Mutating a nanobody against a DUF956 family protein

The target is a DUF956 family protein from Weissella, possibly one domain of it: MIMAQALNSKILLSGNANAMMSPVNIQQGKMYYGDRGMEFRANTRGGYIQIPWKSVKSVSMEIILKFYYRGFFVTTTDGKTFEFVGGKAKQAVNVFRDHLKPEQIMRRKGVMERKRK

The starting nanobody, numbered sequentially along its chain, is: QVKLEESGGGLVQAGGSLRLSCAASGRTFIILATGWFRQTPGKERELVAAIALDDGETHYADSVKGRFTISRDNAKSTVYLQMNSLKPEDTAVYYCAADTQLSPDLYWGPGTQVTVSS

Computed backbone of the complex, before any changes:
């Protein structure tokens, strides 16, 4: 029997989220932010994505229409990048500030800004 | 996947009011937020107002704050822009745009003309 071990012992925030694995592979689930990191859990039978705070190189917040936090990208120290949509991204910024250095928290250009030039 | 169509534009005197509608069709359940933009000839489109469709949070450009109100009717897949105390400077083509959970690009409507005469 293989049992997934929970990353966090204390959950600070959670919310529904999509993990954007590829343009044709979107996994619906729930994001949990806690004392040791963030964890995405798929709604259907599937794996977890567990990212300890120590494994975070950066988070890049995606804000659209100048105000709406759509989600964020996480780049890990080993070079992987994960995209999450939803997950209470606006509130998650506060958890990120509690566990990450300011230079690790970035803002990605919005859709309108990304198309400039 | 998503189509938007604006209505409610027209000619109005300064100080008057108009209500724009942005009706969405297709896979409307994927829309996260809807905004209104406006454009005058020779200038870039500017965001006027936006609303998040899940919790109703709104945002307004400073130039329209207190005069314009964005709202939603999720059952009708429609977003409205109530424009009060209109000024000649509000004259523009107004576009609605939707952001979705599946694409970084906005879906745009064809636009509706608003003309405010002095």
């Amino acid at each position: 029997m293989i049992m997934a071990q929970a990353l966090n012992s204390k959950i600070l925030l959670s919310g529904n989220a999509n993990a954007m694995m590829s343009p044709v592979n979107i996994q619906q689930g729930k994001m949990y932010y806690g004392d040791r990191g963030m964890e995405f859990r798929a709604n259907t039978r599937g794996g977890y994505i567990q990212i300890p705070w120590k494994s975070v190189k950066s988070v890049s917040m995606e804000i659209i229409l100048k105000f709406y936090y759509r989600g964020f990208f996480v780049t890990t120290t080993d070079g992987k990048t994960f995209e999450f949509v939803g997950g209470k991204a606006k509130q998650a910024v506060n958890v990120f500030r509690d566990h990450l250095k300011p230079e690790q928290i970035m803002r990605r250009k919005g859709v309108m800004e990304r198309k400039r030039k | 996947q998503v189509k938007l169509e604006e209505s409610g534009g027209g000619l109005v005197q300064a100080g008057g009011s108009l209500r724009l509608s942005c009706a969405a069709s297709g896979r409307t359940f994927i829309i996260l937020a809807t905004g209104w933009f406006r454009q005058t000839p020779g200038k870039e489109r500017e965001l006027v107002a936006a609303i998040a469709l899940d919790d109703g949070e709104t945002h307004y450009a400073d130039s329209v704050k207190g005069r314009f109100t964005i709202s939603r009717d999720n059952a009708k897949s429609t977003v409205y822009l109530q424009m009060n105390s209109l000024k000649p400077e509000d004259t523009a083509v107004y576009y609605c745009a939707a952001d979705t959970q599946l694409s970084p690009d906005l879906y745009w409507g064809p636009g509706t003309q608003v003309t405010v005469s002095s």

All structures and binding changes here are computed predictions, not laboratory measurements.

Binder A33, in CDR1, rests against target Y68. How would A33L change predicted engagement? It leaves it about the same, so the starting design remains the running best. Leucine reaches target F67 as well as Y68, but the pose shifts and other binder residues lose contacts with target I64, L65 and K66, which may cancel the gain.

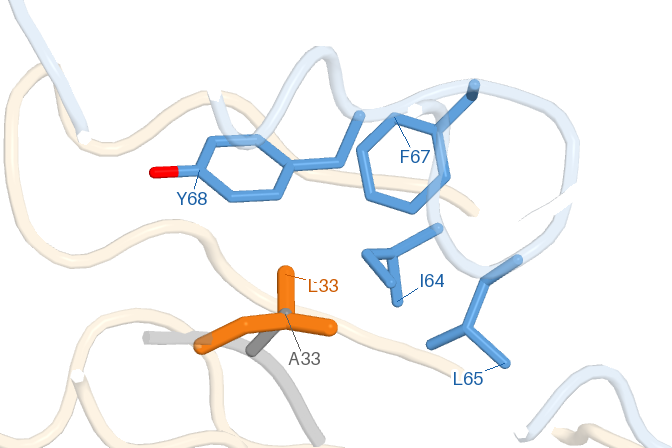
A33L near target I64, L65, F67 and Y68, with the old side chain gray, the new one orange and target residues blue. Here and below, any dashes link polar atoms that lie close in one sampled model; a bond that most other predictions lack is treated as absent in the text.

Binder L102, in CDR3, lies against target I26. Will L102D let the binder engage more strongly? No, far less strongly in the prediction, and it is dropped. The mutant cannot be placed reliably on the target. A charge in this hydrophobic spot may unsettle the loop.

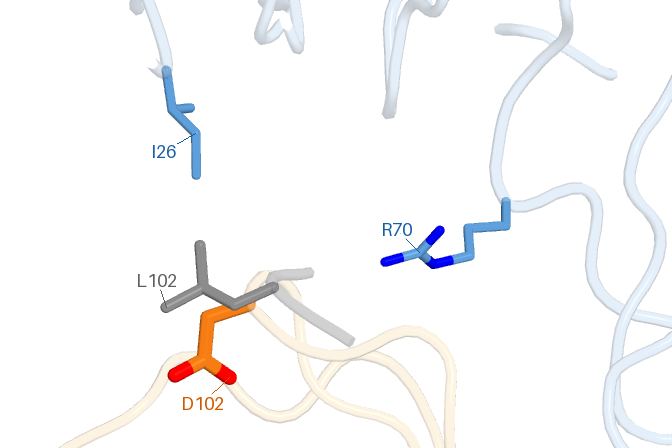
L102D laid onto the earlier pose, with target I26 and R70.

Binder E57, in CDR2, touches target F67 and forms a salt bridge with K90. Binder Q101, in CDR3, hydrogen-bonds to target N18 and has a backbone hydrogen bond with R70. Is E57S/Q101A expected to keep, gain or lose binding? It is likely to lose binding, and neither mutation is kept. No dependable pose emerges. Removing polar contacts could explain the loss, but either mutation might be responsible.

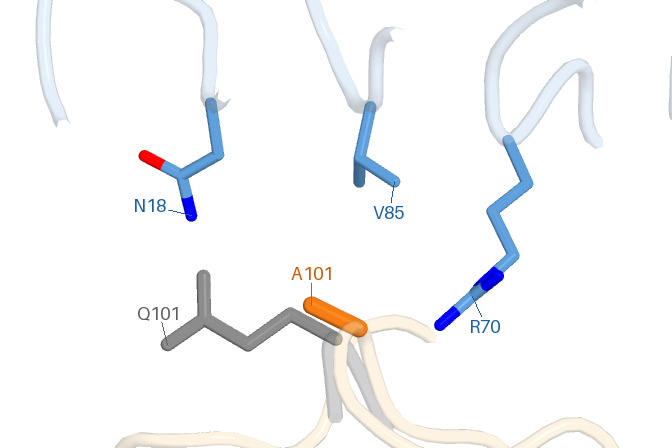
Q101A laid onto the earlier pose, with target N18, R70 and V85.

How is predicted binding affected by Q101I, which removes the amide bonded to target N18? Positively, and this mutant becomes the running best. Isoleucine packs against target N18 and M20 and keeps the backbone bond with R70. Binder P104 gains contact with target E62 and R70, and binder L106 with target L65, while binder L102 leaves target I26. Hydrophobic packing seems to serve this site better than the side-chain hydrogen bond.

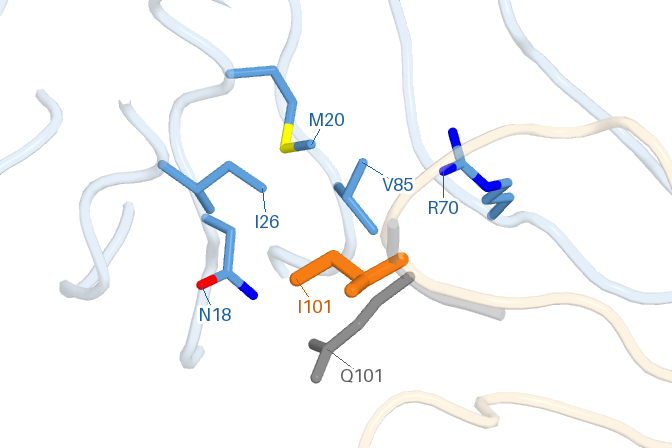
Q101I with target N18, M20, I26, R70 and V85.

E57R reverses the charge that lies against target F67 and pairs with K90. Does it raise predicted binding? It doesn't; it lowers it sharply, and glutamate stays. The pose is too uncertain to read, but repulsion between arginine and target K90 is a plausible cause.

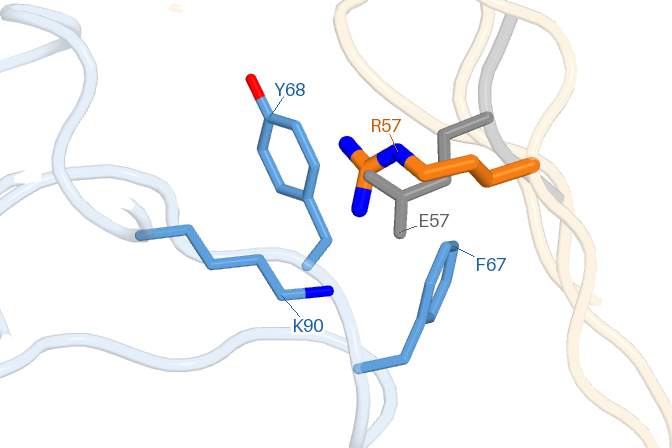
E57R with target F67, Y68 and K90.

Binder P104, in CDR3, sits against target E62 and R70. How would P104Y change predicted engagement? It leaves it essentially unchanged, and proline stays. Tyrosine only grazes target E83. Binder A52 gains contact with target F67 while binder L106 loses target L65, so the changes may roughly balance.

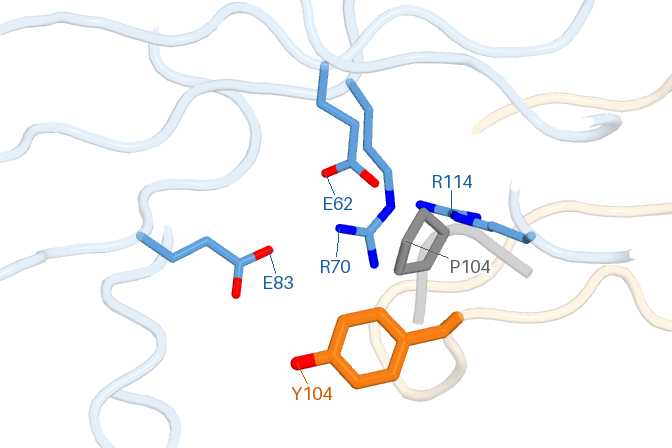
P104Y with target E62, R70, E83 and R114.

Binder A50, in CDR2, nestles against target L65 and F67. Will A50I let the binder engage more strongly? No, predicted engagement is far weaker, and the mutation is discarded. There is no trustworthy pose to inspect. Alanine probably fills the available space already, leaving no room for a larger, branched side chain.

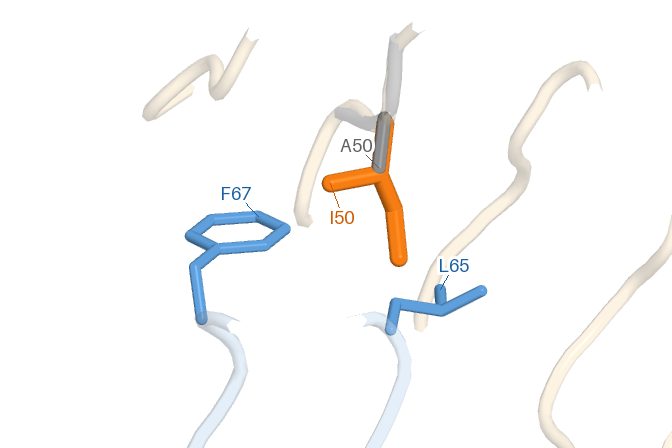
A50I laid onto the earlier pose, with target L65 and F67.

Binder L106, in CDR3, contacts target L65. Is L106V expected to keep, gain or lose binding? It is likely to lose a great deal, so leucine stays. The modelled placement is unreliable. Valine is shorter and branches next to the backbone, and either feature could spoil the fit.

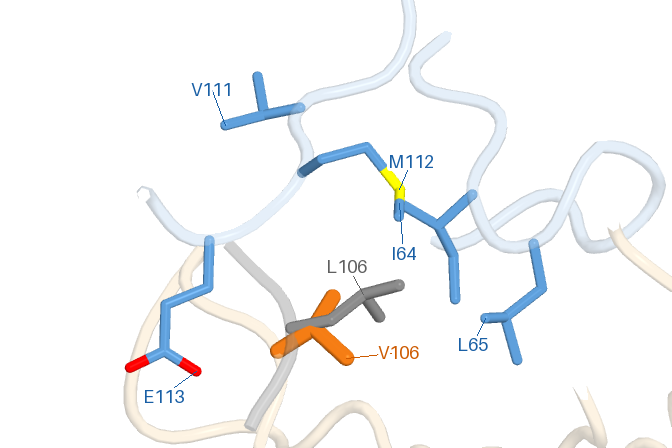
L106V with target I64, L65, V111, M112 and E113.

Binder T34, in CDR1, only brushes target L65, and binder S103, in CDR3, scarcely reaches target R70. How is predicted binding affected by T34V/S103R? Positively, and both mutations join Q101I in the running best. Valine still only brushes target L65, while arginine forms a salt bridge with target E62 despite lying near the like charge of R70. Binder I101 gains target V85, binder P104 loses target E62 and R70, and binder L106 loses target L65. The salt bridge may help, but so may valine's effect within the nanobody, and the two cannot be separated here.

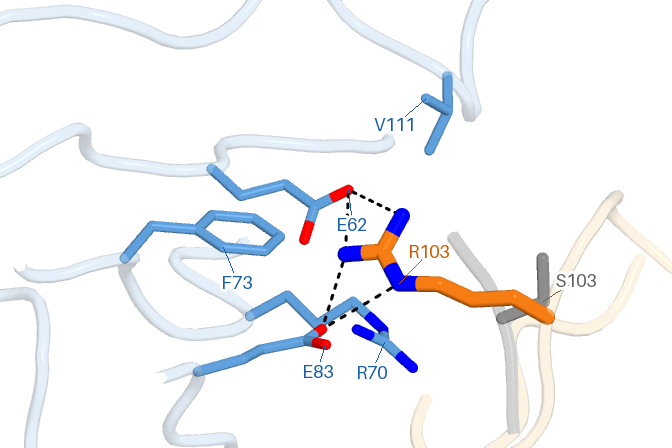
S103R with target E62, R70, F73, E83 and V111.

In this running best, binder E57 still touches target F67 and pairs with K90. Does E57R raise predicted binding on this background? It doesn't; it lowers it, and is set aside. Arginine sits close to target K90, and binder L106 loses contact with target M112. Turning an attraction into a repulsion would account for both results with this mutation.

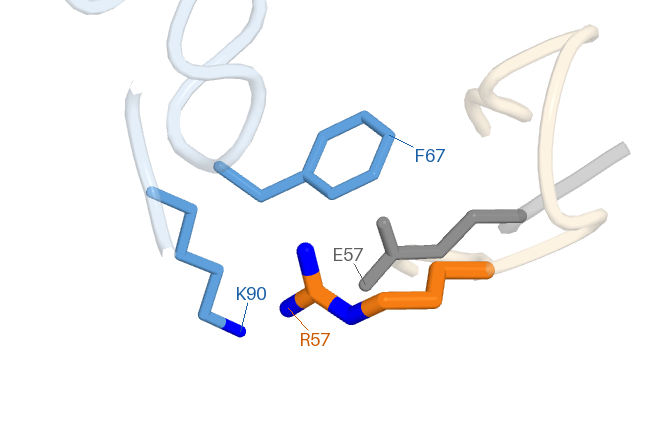
E57R with target F67 and K90.

Binder G35, in CDR1, makes only glancing contact with target L65. How would G35I change predicted engagement? It weakens it, and glycine stays. Isoleucine hardly touches target L65 either, and the pose shifts. Binder L32 gains target R70, and binder D99 packs against and hydrogen-bonds to target Y68. However, binder F37 and A50 lose target L65, and binder L47 loses target K66. The added bulk seems to dislodge this target loop.

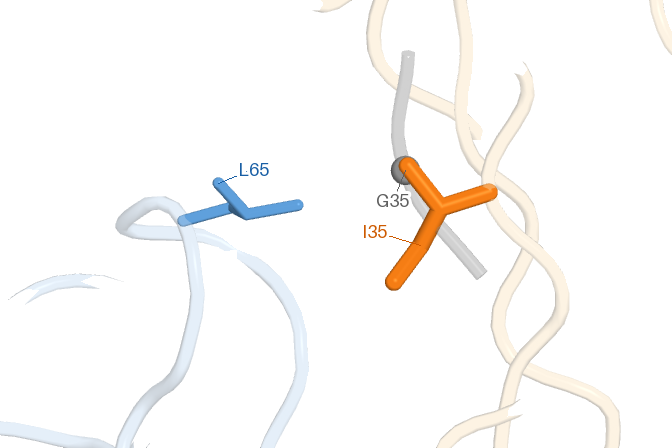
G35I with target L65.

Binder P104 now just skims target V111. Will P104W let the binder engage more strongly? No, less strongly in the prediction, and it is not kept. Tryptophan likewise just skims target V111, so the contacts do not explain the loss.

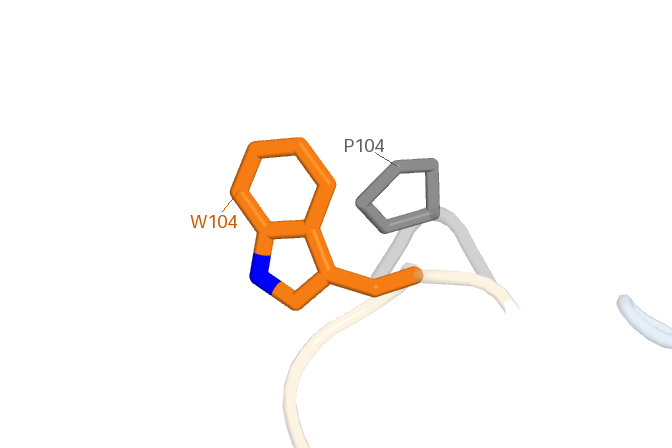
P104W, with no target residue close enough to be drawn.

Binder I51, in CDR2, has marginal contact with target F67, while binder R103 pairs with target E62 near R70. Is I51M/R103Y expected to keep, gain or lose binding? It is likely to lose binding, and the running best stands. Methionine remains marginal, and tyrosine only grazes target R70. The missing salt bridge may matter, though methionine could instead be disturbing CDR2.

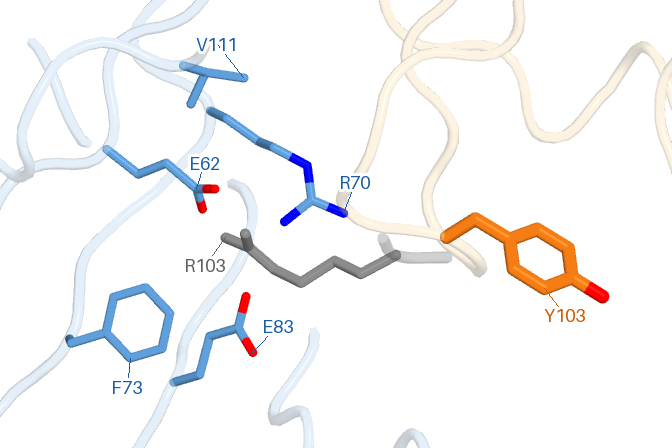
R103Y with target E62, R70, F73, E83 and V111.

Binder V34 lightly touches target L65, and binder L106 rests on target M112. How is predicted binding affected by V34I/L106I? Very negatively, and both mutations are dropped. Binder I34 keeps its light touch, while binder I106 only skims target I64 and L65. Binder L47 loses target L65, and binder H59 loses target K66. Together with L106V, this suggests that position 106 tolerates branching next to the backbone poorly, although V34I may contribute.

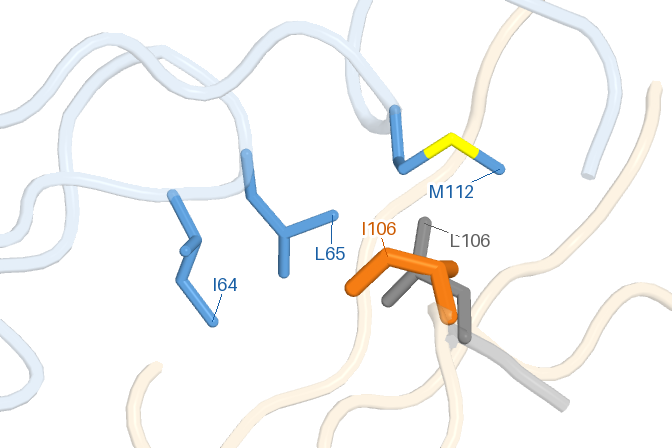
L106I with target I64, L65 and M112.

Binder D99, in CDR3, lies against target I64 and forms a salt bridge with R70. Does D99V raise predicted binding? It does, and the mutation enters the running best. Valine packs against target I64, L65, Y68 and R70. Binder P104 regains target R70, binder L106 moves from target M112 to L65, and binder I101 loses target M20 and V85. In these largely nonpolar surroundings, burying aspartate probably costs more than its salt bridge repays.

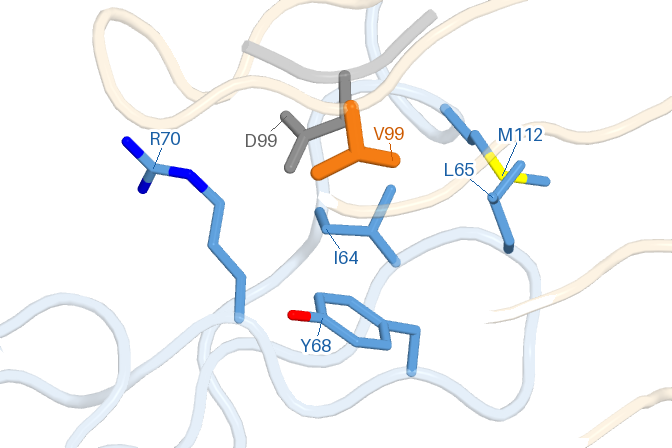
D99V with target I64, L65, Y68, R70 and M112.

Binder G35 still scarcely meets target L65. How would G35V change predicted engagement? It weakens it, and glycine is retained. Valine does pack against target L65, and binder L32 and L106 gain target R70 and E113, respectively. Yet binder L47, A50 and A52 lose their respective contacts with target K66, L65 and F67. As with isoleucine, a side chain here appears to cost the neighbors their grip.

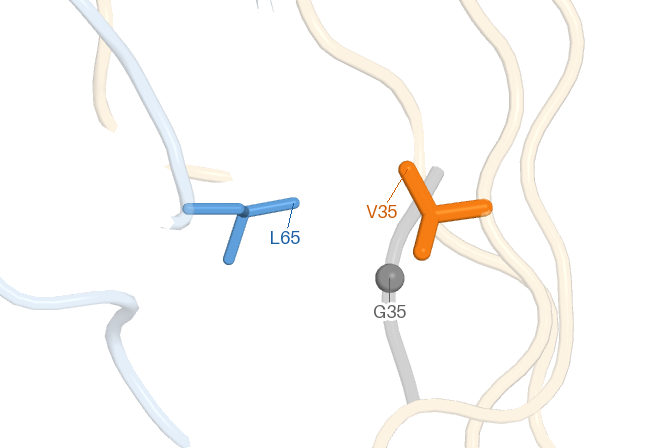
G35V with target L65.

Binder E57 still contacts target F67 and K90, whereas binder R103 now only brushes target R70. Will E57I/R103S let the binder engage more strongly? No, about as strongly in the prediction, so the running best is unchanged. Isoleucine keeps target F67 without the salt bridge, and serine brushes target R70. Binder L32 gains target R70, while binder V99 loses target L65, Y68 and R70. Neither charge seems essential on this background, though the mutations could offset each other.

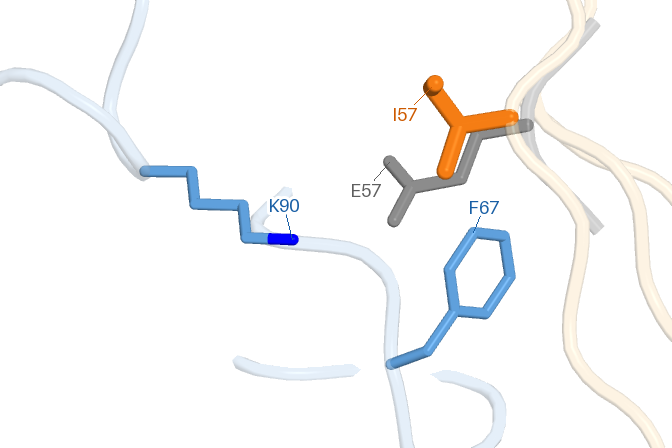
E57I with target F67 and K90.

The best design overall carries T34V/D99V/Q101I/S103R. It has a confidently modelled interface and is predicted to bind far better than the start: QVKLEESGGGLVQAGGSLRLSCAASGRTFIILAVGWFRQTPGKERELVAAIALDDGETHYADSVKGRFTISRDNAKSTVYLQMNSLKPEDTAVYYCAAVTILRPDLYWGPGTQVTVSS

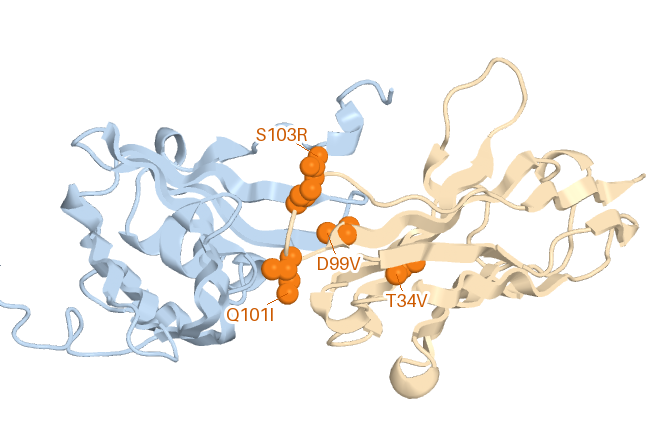
The whole final complex, with the target pale blue, the binder pale orange and the side chains that differ from the start as orange spheres.

The predictions favor a close, mostly hydrophobic fit around the target stretch from I64 to R70. Binder L32, A33, F37, L47, A50, A52 and H59 cradle target L65 through Y68. Small residues are favored at binder 35 and 50, where the larger ones tried lower predicted binding. At binder 57, which covers target F67, glutamate works and isoleucine appears tolerable, but a positive charge facing target K90 is best avoided.

In the binder's CDR3, the predictions favor valine at 99 and isoleucine at 101, even at the price of a salt bridge and a hydrogen bond, while positions 100 and 101 keep their backbone bonds with target R70. They also favor leucine over aspartate at binder 102, and leucine over valine, and possibly isoleucine, at 106. Binder V34 and R103 are supported only as a pair, and their combination shows no salt bridge to the target in the final complex. Aromatic bulk at binder 104 brings no predicted gain. Hydrophobic side chains seem to help where they meet a nonpolar surface and have room to fit.